A single tyrosine on a loop gives this site its character. Its broad aromatic face offers a binder something greasy to pack against, while the acidic residues beside it call for positive charge or hydrogen bonds. It belongs to TsaE, the tRNA threonylcarbamoyladenosine biosynthesis protein, here from Clostridia. The binder is a small protein built from three helices.

Everything said here about binding, structures and outcomes alike, comes from computed predictions and not from measurement. Whether any of these designs binds in reality is unknown.

Target sequence: MKSVTVTHSPEETMAVAYDLAPVAEKRRYVCLTGGLGAGKTVFTSGLVQALCPECLELVHSPTFAIVNEYLGKNQNVFHFDLYRIRSADDLYSTGFYDYEERRGVIVAEWSDLFAECFPPESVFVKIETTGENERTVTVEYKD

Starting binder sequence: SEEAERRRREYLAAKQGLQSEPKGYARQERVLLDRLAELEARLAAAARSDGEERERLERQIAEVEEELRPVRRLFVGKVQELWAARSEYLAAQ

Structure prediction before any mutation:
């Protein structure tokens, strides 16, 4: 499956993520790529709004913490920022592979370097800036 | 079941293997990354007018990046074995 959506505001980008949440919940892993300011954290907010809305106000880039845990009544979201992770050993040391044992959706921003380290059934999302208020959101996963 | 439990043990062994088996890969990767960081710092410090030094540093950076590629591919292979073992375990439940 592949879909391409052009968005013209942060709200539209959140809506794409919100609608993707059932797929993300089933597949568990979201590999989220795109440049600085492309809207990766906005997209993550859309997933959190659908999956654990009581945590929405907590959503922010986990740049220093590496991972933020959004623990909801009905679902959890584990939000990684891999920007500062330079090596395979560093990725392992974050506990990334241990989150498989926990109930929830694992979302990783800046996962380009480690895209091949995700399960093959993962949801792959790329967000590109294609205009001043325009983003192109590409969603791919194996059927 | 006995099959499901066997597959579970194989999955957990593969996960443990990511920690212990790739120590050589992790050390080799770290050495190359430290060298890359040093070269990038020297490139950033090089005078804009020194085109020969900048080109030399860029070639050295590209060489280190090519050395990193096969090291990282070995780690990726181990991770994909983990996910294959996970798939077998889930299918056996």
């Amino acid at each position: 499956m592949k879909s391409v959506t052009v968005t013209h505001s942060p709200e539209e980008t959140m809506a794409v993520a919100y609608d993707l949440a059932p797929v993300a919940e089933k597949r568990r892993y979201v590999c989220l790529t795109g440049g600085l300011g492309a809207g990766k954290t906005v997209f993550t907010s859309g997933l959190v709004q659908a999956l654990c809305p009581e945590c929405l106000e907590l959503v922010h880039s986990p740049t220093f913490a590496i991972v933020n845990e959004y623990l909801g009544k009905n679902q959890n979201v584990f939000h990684f920022d891999l920007y500062r992770i330079r090596s395979a050993d560093d990725l392992y040391s974050t506990g990334f592979y241990d989150y498989e044992e926990r109930r929830g959706v694992i979302v990783a921003e800046w996962s380009d370097l480690f895209a091949e380290c995700f399960p093959p059934e993962s949801v792959f999302v790329k967000i590109e800036t294609t205009g001043e208020n325009e983003r192109t959101v590409t969603v791919e996963y194996k059927d | 079941s006995e099959e499901a439990e066997r597959r579970r043990r194989e999955y957990l062994a593969a996960k443990q293997g990511l920690q212990s088996e790739p120590k050589g890969y992790a050390r080799q990767e770290r050495v190359l990354l430290d060298r890359l960081a040093e070269l990038e710092a020297r490139l950033a410090a090089a005078a804009r007018s020194d085109g020969e030094e900048r080109e030399r540093l860029e070639r050295q950076i590209a060489e280190v990046e090519e050395e990193l590629r096969p090291v990282r591919r070995l780690f990726v292979g181990k991770v994909q074995e983990l996910w294959a073992a996970r798939s077998e375990y889930l299918a056996a439940q």

The tyrosine is the target's Y97. In the starting model, the binder's L18, F75, V79 and W83 all pack against it. Next to it, the target's D98, E100 and E101 face the binder's Y11, K15 and R86. Further along, the binder's E29 and R72 hydrogen-bond to the target's backbone at A88 and R86, and L33 packs on R86 and S87. On helix 3, Q80 and W83 reach the target's backbone between E116 and F118. Each round below mutates the current lead, which at first is this starting design.

## Round 1: L18→I/Q19→H/F75→L

Mutating L18→I on helix 1, Q19→H in the loop after it and F75→L on helix 3 is predicted to impair binding severely, so the starting design stays the current lead. L18 packs on the target's Y92 and Y97, but I18 keeps only Y92. Q19 hydrogen-bonds to Y92, whereas H19 finds no lasting partner. F75 touches A88, Y97 and C117; L75 holds only A88. Q80 also loses its hydrogen bonds to the target's backbone. A likely contributor is that leucine has no aromatic ring to offer this surface, though the mutations cannot be judged separately.

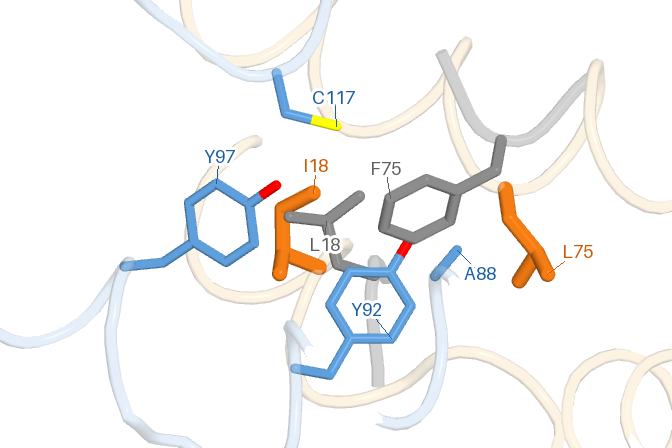
F75→L and L18→I near the target's A88, Y92, Y97 and C117, with the old side chains in gray, the new ones in orange and the target's residues in blue. Only one of the repeated predictions is pictured each time, with dashes for its possible hydrogen bonds; the text follows the consensus of the predictions, so the two can differ.

## Round 2: L18→V/L33→Y/V79→I

This set, L18→V, L33→Y on helix 2 and V79→I on helix 3, ranks far lower in predicted binding, and the current lead is unchanged. V18 keeps the target's Y92 but loses Y97, plausibly because valine is shorter than leucine. Y33 still packs on R86 and now meets L113 and F114, while I79 keeps the old contacts with Y97 and C117. Elsewhere, R72 gives up its hydrogen bond to the target's backbone at R86 for a salt bridge with E116, and F75 leaves Y97. Which mutation does the harm remains open.

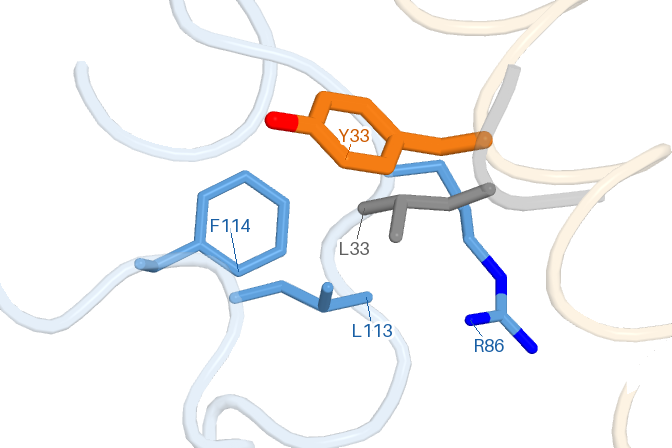
L33→Y near the target's R86, L113 and F114, with the old binder laid onto the new pose.

## Round 3: V79→A/Q80→A/R86→I

With V79→A, Q80→A and R86→I together on helix 3, the design scores far below the current lead in the predictions and is dropped. The model no longer places the binder with any confidence, so there are no new contacts to read. In the lead, V79 packs on the target's Y97 and C117, Q80 hydrogen-bonds to the backbone of E116 and F118, and R86 forms salt bridges with E100 and E121. Alanine at 80 has no polar group with which to replace those hydrogen bonds, which may be part of the cost.

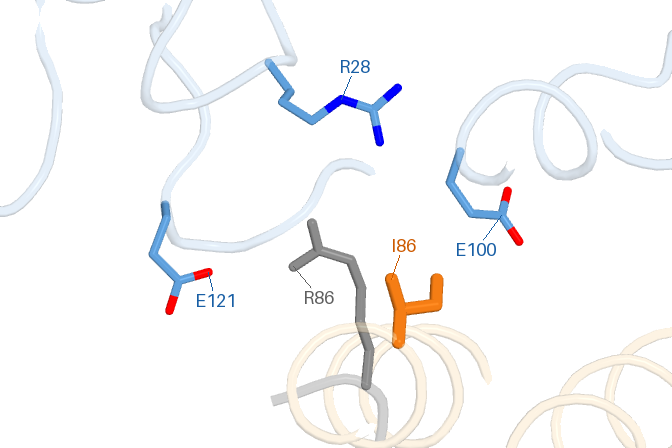
R86→I near the target's R28, E100 and E121.

## Round 4: Y11→K/E29→T

Y11→K on helix 1 with E29→T on helix 2 is predicted to impair binding heavily, and the current lead stands. Y11 hydrogen-bonds to the target's E101. E29 packs on S87, and its side chain hydrogen-bonds to the backbone of A88. The variant's placement is too uncertain to show what replaces these contacts. Threonine is shorter than glutamate and uncharged, so it may fail to do E29's job, but the change at Y11 clouds the comparison.

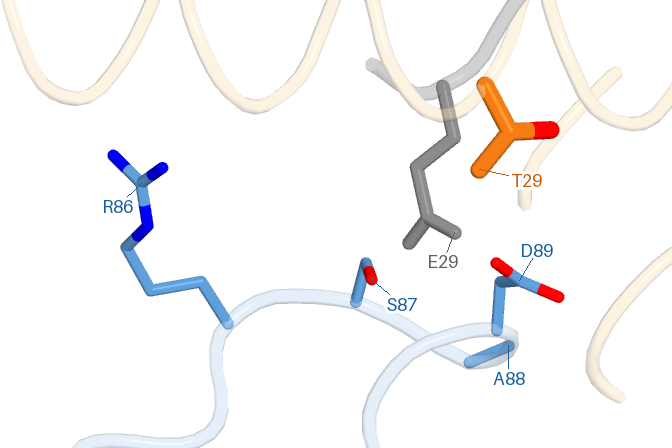
E29→T near the target's R86, S87, A88 and D89, with the variant laid onto the earlier design's pose.

## Round 5: E29→S

Alone, E29→S ranks far below the current lead in predicted binding, so E29 stays. This round isolates the position: one mutation on helix 2 is enough to cost the model its reliable pose. What is at stake is E29's packing on the target's S87 and its hydrogen bond to the backbone of A88. Serine is polar too, but much shorter, and that lost reach is the likeliest explanation.

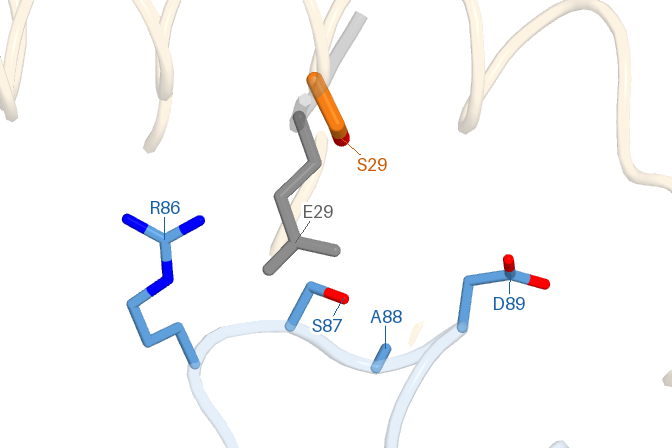
E29→S near the target's R86, S87, A88 and D89, with the variant laid onto the earlier design's pose.

## Round 6: Y11→I/E29→D

The pair Y11→I and E29→D also scores far below the current lead by prediction, and neither mutation is kept. Again no dependable pose emerges. I11 cannot make the side-chain hydrogen bond that Y11 makes to the target's E101. D29 keeps glutamate's negative charge on a shorter side chain, which hints that charge without length is not enough beside S87 and A88. Because Y11 changes as well, that is only a hint.

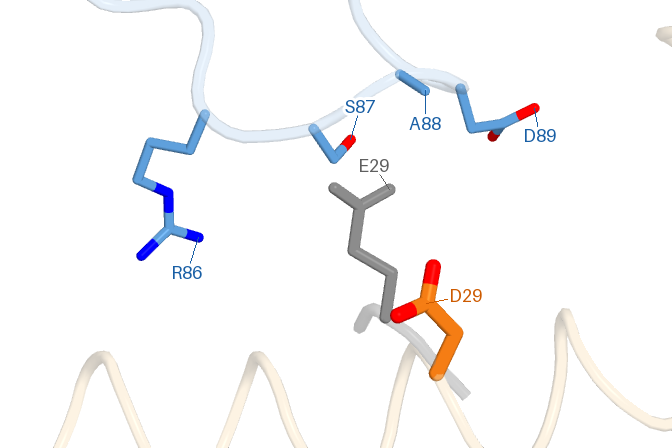
E29→D near the target's R86, S87, A88 and D89, with the variant laid onto the earlier design's pose.

## Round 7: Q19→H/L90→R

Q19→H in the loop, combined with L90→R near the end of helix 3, is predicted to improve binding, and this design becomes the current lead. H19 still packs on the target's Y92 but trades its hydrogen bond there for one to D89. L90 touched nothing on the target; R90 forms a salt bridge with E100, although it also sits near the like-charged R28. L82 now packs on Y97 as F75 leaves it. A new positive charge facing an acidic patch is a reasonable source of the gain, but the share owed to H19 is unknown.

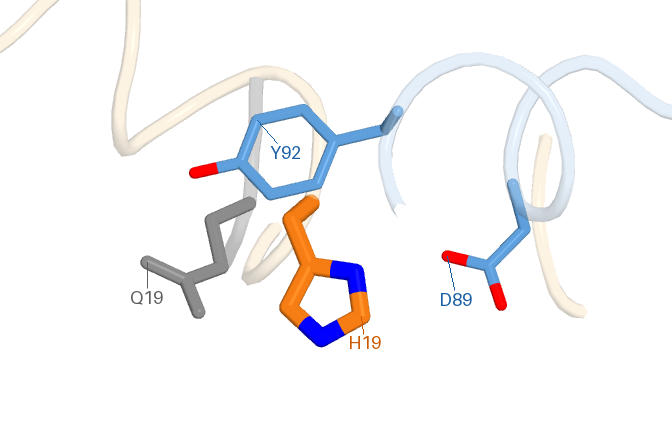
Q19→H near the target's D89 and Y92.

## Round 8: L18→F/F75→M/V76→R

L18→F, F75→M and V76→R, made on the new lead, are predicted to impair binding severely and are not carried forward. The lead's L18 packs on the target's Y92 and Y97, F75 on A88 and C117, and V76 on E116. None of the replacements can be assigned contacts, since the predicted pose is unreliable. Phenylalanine is bulkier than leucine and may not fit where L18 sits, but with three positions altered this is a guess.

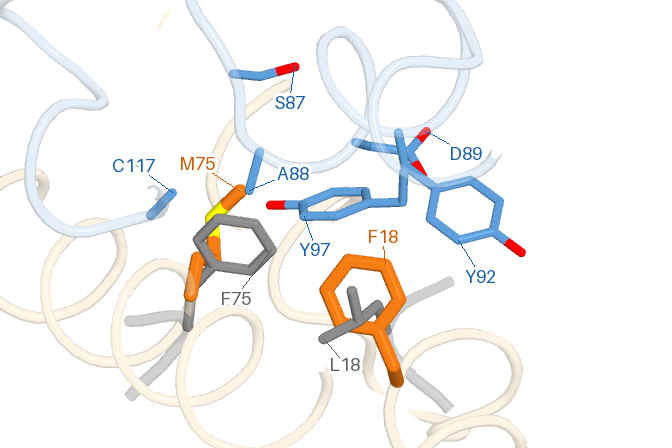
L18→F and F75→M near the target's S87, A88, D89, Y92, Y97 and C117, with the variant laid onto the earlier design's pose.

## Round 9: Y11→G/R72→S

Y11→G with R72→S ranks lower than the current lead in predicted binding, and the lead keeps its place. G11 has no side chain, so the hydrogen bond and packing on the target's E101 vanish. S72 likewise loses R72's contacts with the backbone of R86 and with L113. The change spreads: K15 gives up its salt bridges with D98 and E101 and packs on E100 instead, while H19 turns to D98. Losing side chains that reach the target probably explains the drop, without saying which loss matters more.

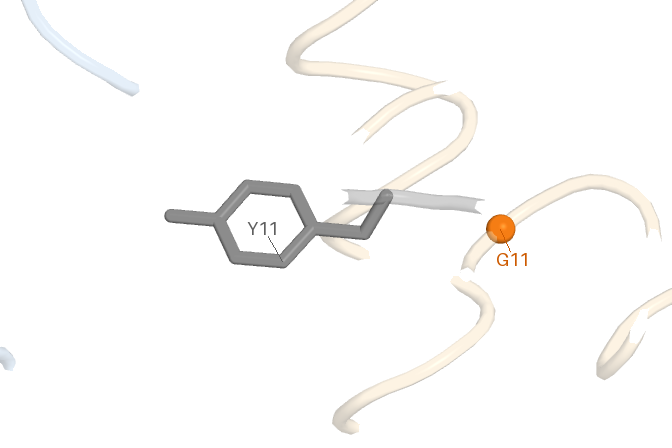
Y11→G with the old binder laid onto the new pose, where no target residue is close enough to be drawn.

## Round 10: Y11→K/F75→A/L82→Y

Mutating Y11→K, F75→A and L82→Y scores below the current lead in the predictions, so all are left behind. K11 does form a salt bridge with the target's E101, but K15 loses its own to the same residue. A75 makes only marginal contact with A88, having lost most of phenylalanine's bulk, a likely part of the cost. Y82 still packs on Y97, as L82 did. The hydrogen bonds from H19 to D89 and from E29 to the backbone of A88 also disappear.

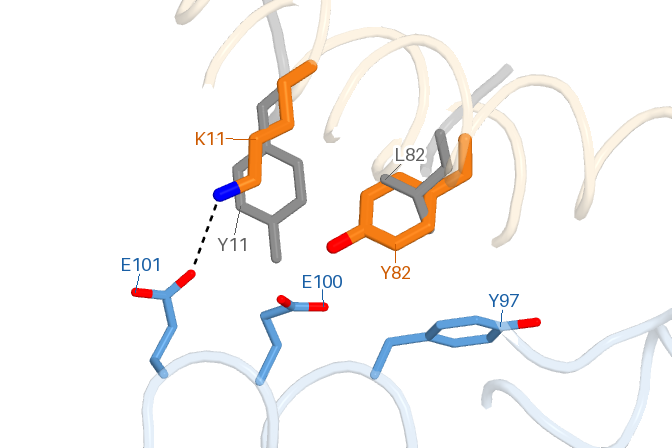
Y11→K and L82→Y near the target's Y97, E100 and E101.

## Round 11: R72→F/F75→R

On helix 3, R72→F with F75→R is predicted to be far worse for binding, and the current lead carries on. R72 hydrogen-bonds to the target's backbone at R86 and packs on L113; F75 packs on A88 and C117. The model offers no trustworthy contacts for their replacements. Arginine probably suits F75's place poorly, since it brings charge to a largely nonpolar contact, but the loss of R72 is mixed into the same result.

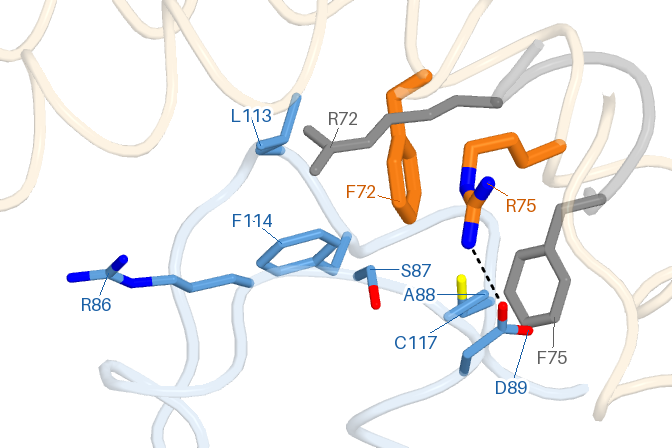
R72→F and F75→R near the target's R86, S87, A88, D89, L113, F114 and C117.

## Round 12: R86→F

By itself, R86→F ranks lower than the current lead in predicted binding, and R86 is retained. Arginine here forms salt bridges with the target's E100 and E121 and packs on P119. F86 packs only on E100. K15 partly compensates with a salt bridge to E100 and a hydrogen bond to the backbone of Y97, but Y11 loses its hydrogen bond to E101. In this version of the binder, an uncharged ring seems a poor exchange for arginine among acids.

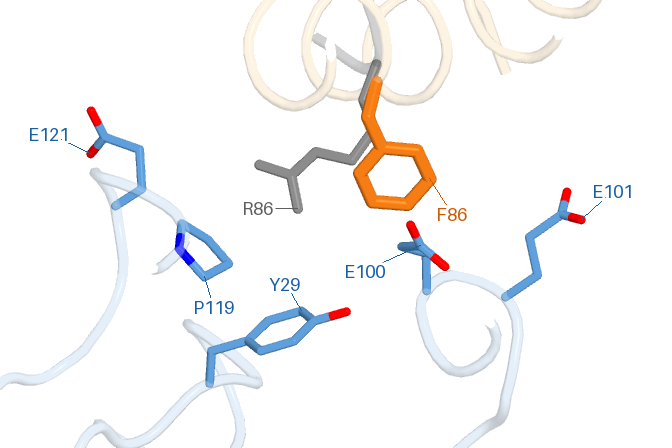
R86→F near the target's Y29, E100, E101, P119 and E121.

## Round 13: L33→V

The single mutation L33→V on helix 2 is predicted to improve binding, making this the current lead, with H19 and R90 still in place. L33 packs on the target's R86 and S87; the smaller V33 keeps R86 and lets S87 go. Fewer contacts accompany a better result, so the contacts do not explain the gain.

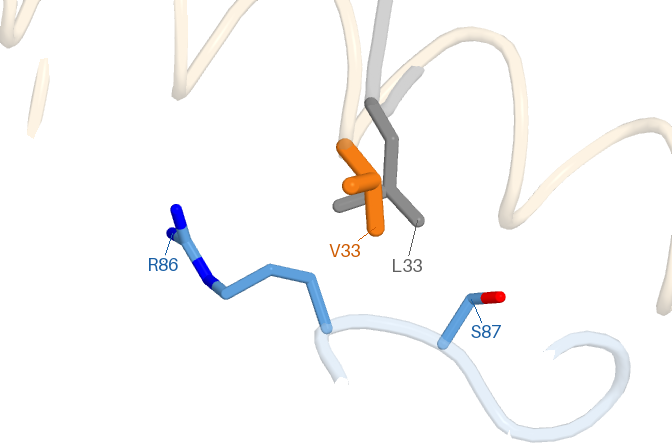
L33→V near the target's R86 and S87.

## Round 14: V76→A/V79→A/R86→F

Combining V76→A, V79→A and R86→F scores above the current lead in predicted binding, and the three mutations join V33, H19 and R90 in the new lead. A76 still packs on the target's E116, and A79 on Y97 and C117, so the smaller side chains hold their neighbors. F86 loses arginine's salt bridges but packs on E100 and E101. Y11 now also hydrogen-bonds to E100, and K15 to the backbone of Y97. R86→F impairs predicted binding alone in round 12, so its effect seems to depend on its surroundings. The contacts don't show which change makes the difference.

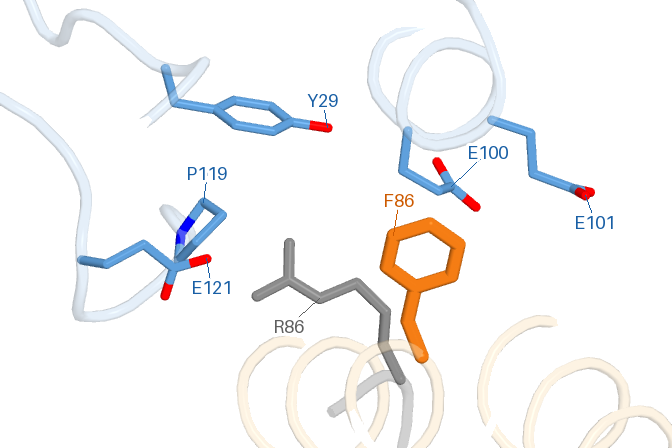
R86→F near the target's Y29, E100, E101, P119 and E121.

## Round 15: G17→R

G17→R, near the end of helix 1, is predicted to leave binding about where it was, and the current lead keeps its glycine. Neither G17 nor R17 has a lasting contact with the target. A positive charge probably has little to offer where it meets no acidic partner.

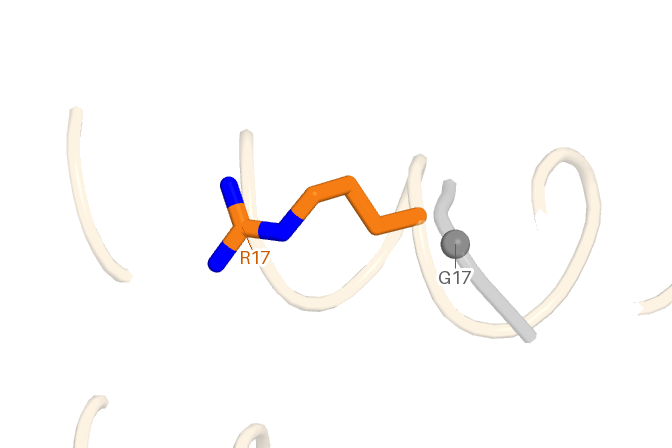
G17→R, where no target residue is close enough to be drawn.

## Round 16: E29→K/R30→H

E29→K beside R30→H on helix 2 ranks far lower in predicted binding, and the current lead remains. E29 packs on the target's S87 and A88 and hydrogen-bonds to the backbone of A88, while R30 forms a salt bridge with D90. The variant has no reliable pose. Lysine reverses glutamate's charge, which may be what this spot rejects, though R30 changes too.

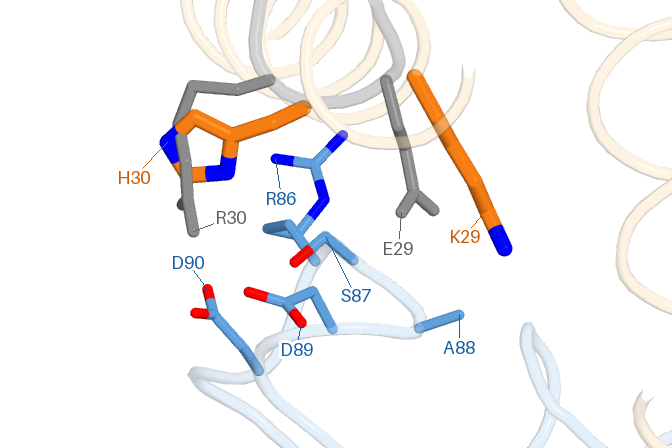
E29→K and R30→H near the target's R86, S87, A88, D89 and D90, with the variant laid onto the earlier design's pose.

## What this target wants

The best design overall is the one from round 14. It differs from the start by Q19→H, L33→V, V76→A, V79→A, R86→F and L90→R, and is predicted to bind far better.

Final binder sequence: SEEAERRRREYLAAKQGLHSEPKGYARQERVLVDRLAELEARLAAAARSDGEERERLERQIAEVEEELRPVRRLFAGKAQELWAAFSEYRAAQ

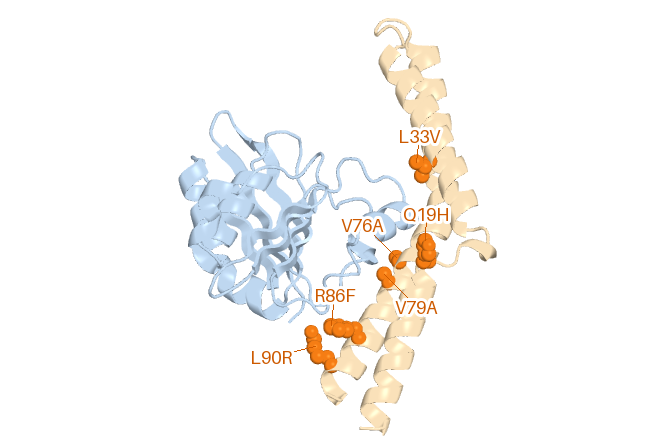
The whole final complex, with the target in pale blue, the binder in pale orange and the side chains that differ from the start as orange spheres.

The clearest lesson concerns position 29. The predictions favor glutamate there, reaching the backbone of the target's A88. Serine alone is enough to spoil the model, and threonine, aspartate and lysine fail in company with other mutations.

Around the target's Y97, the predictions favor nonpolar side chains of the right size. L18 and F75 are best left alone: every replacement tried at either ranks lower, though always alongside other changes. W83 packs on Y97 throughout the final model's neighborhood of F118 and P119, but it is never tested. Smaller is not always worse, since V33 helps on its own and A76 and A79 belong to a successful set.

The acidic stretch of D98, E100 and E101 suits hydrogen bonds and positive charge. Y11 and K15 serve it in the final model, and R90 arrives with a gain shared with H19. Replacing Y11 with lysine, isoleucine or glycine never helps, but it is never tried alone. Position 86 resists a simple rule: phenylalanine hurts in one background and belongs to a winning combination in another.

Along the target's backbone, long polar side chains at R72 and Q80 look worth keeping, though their replacements are tested only in combinations. The predictions advise against shortening E29, putting charge in place of F75, or expecting much from a charge that has no partner.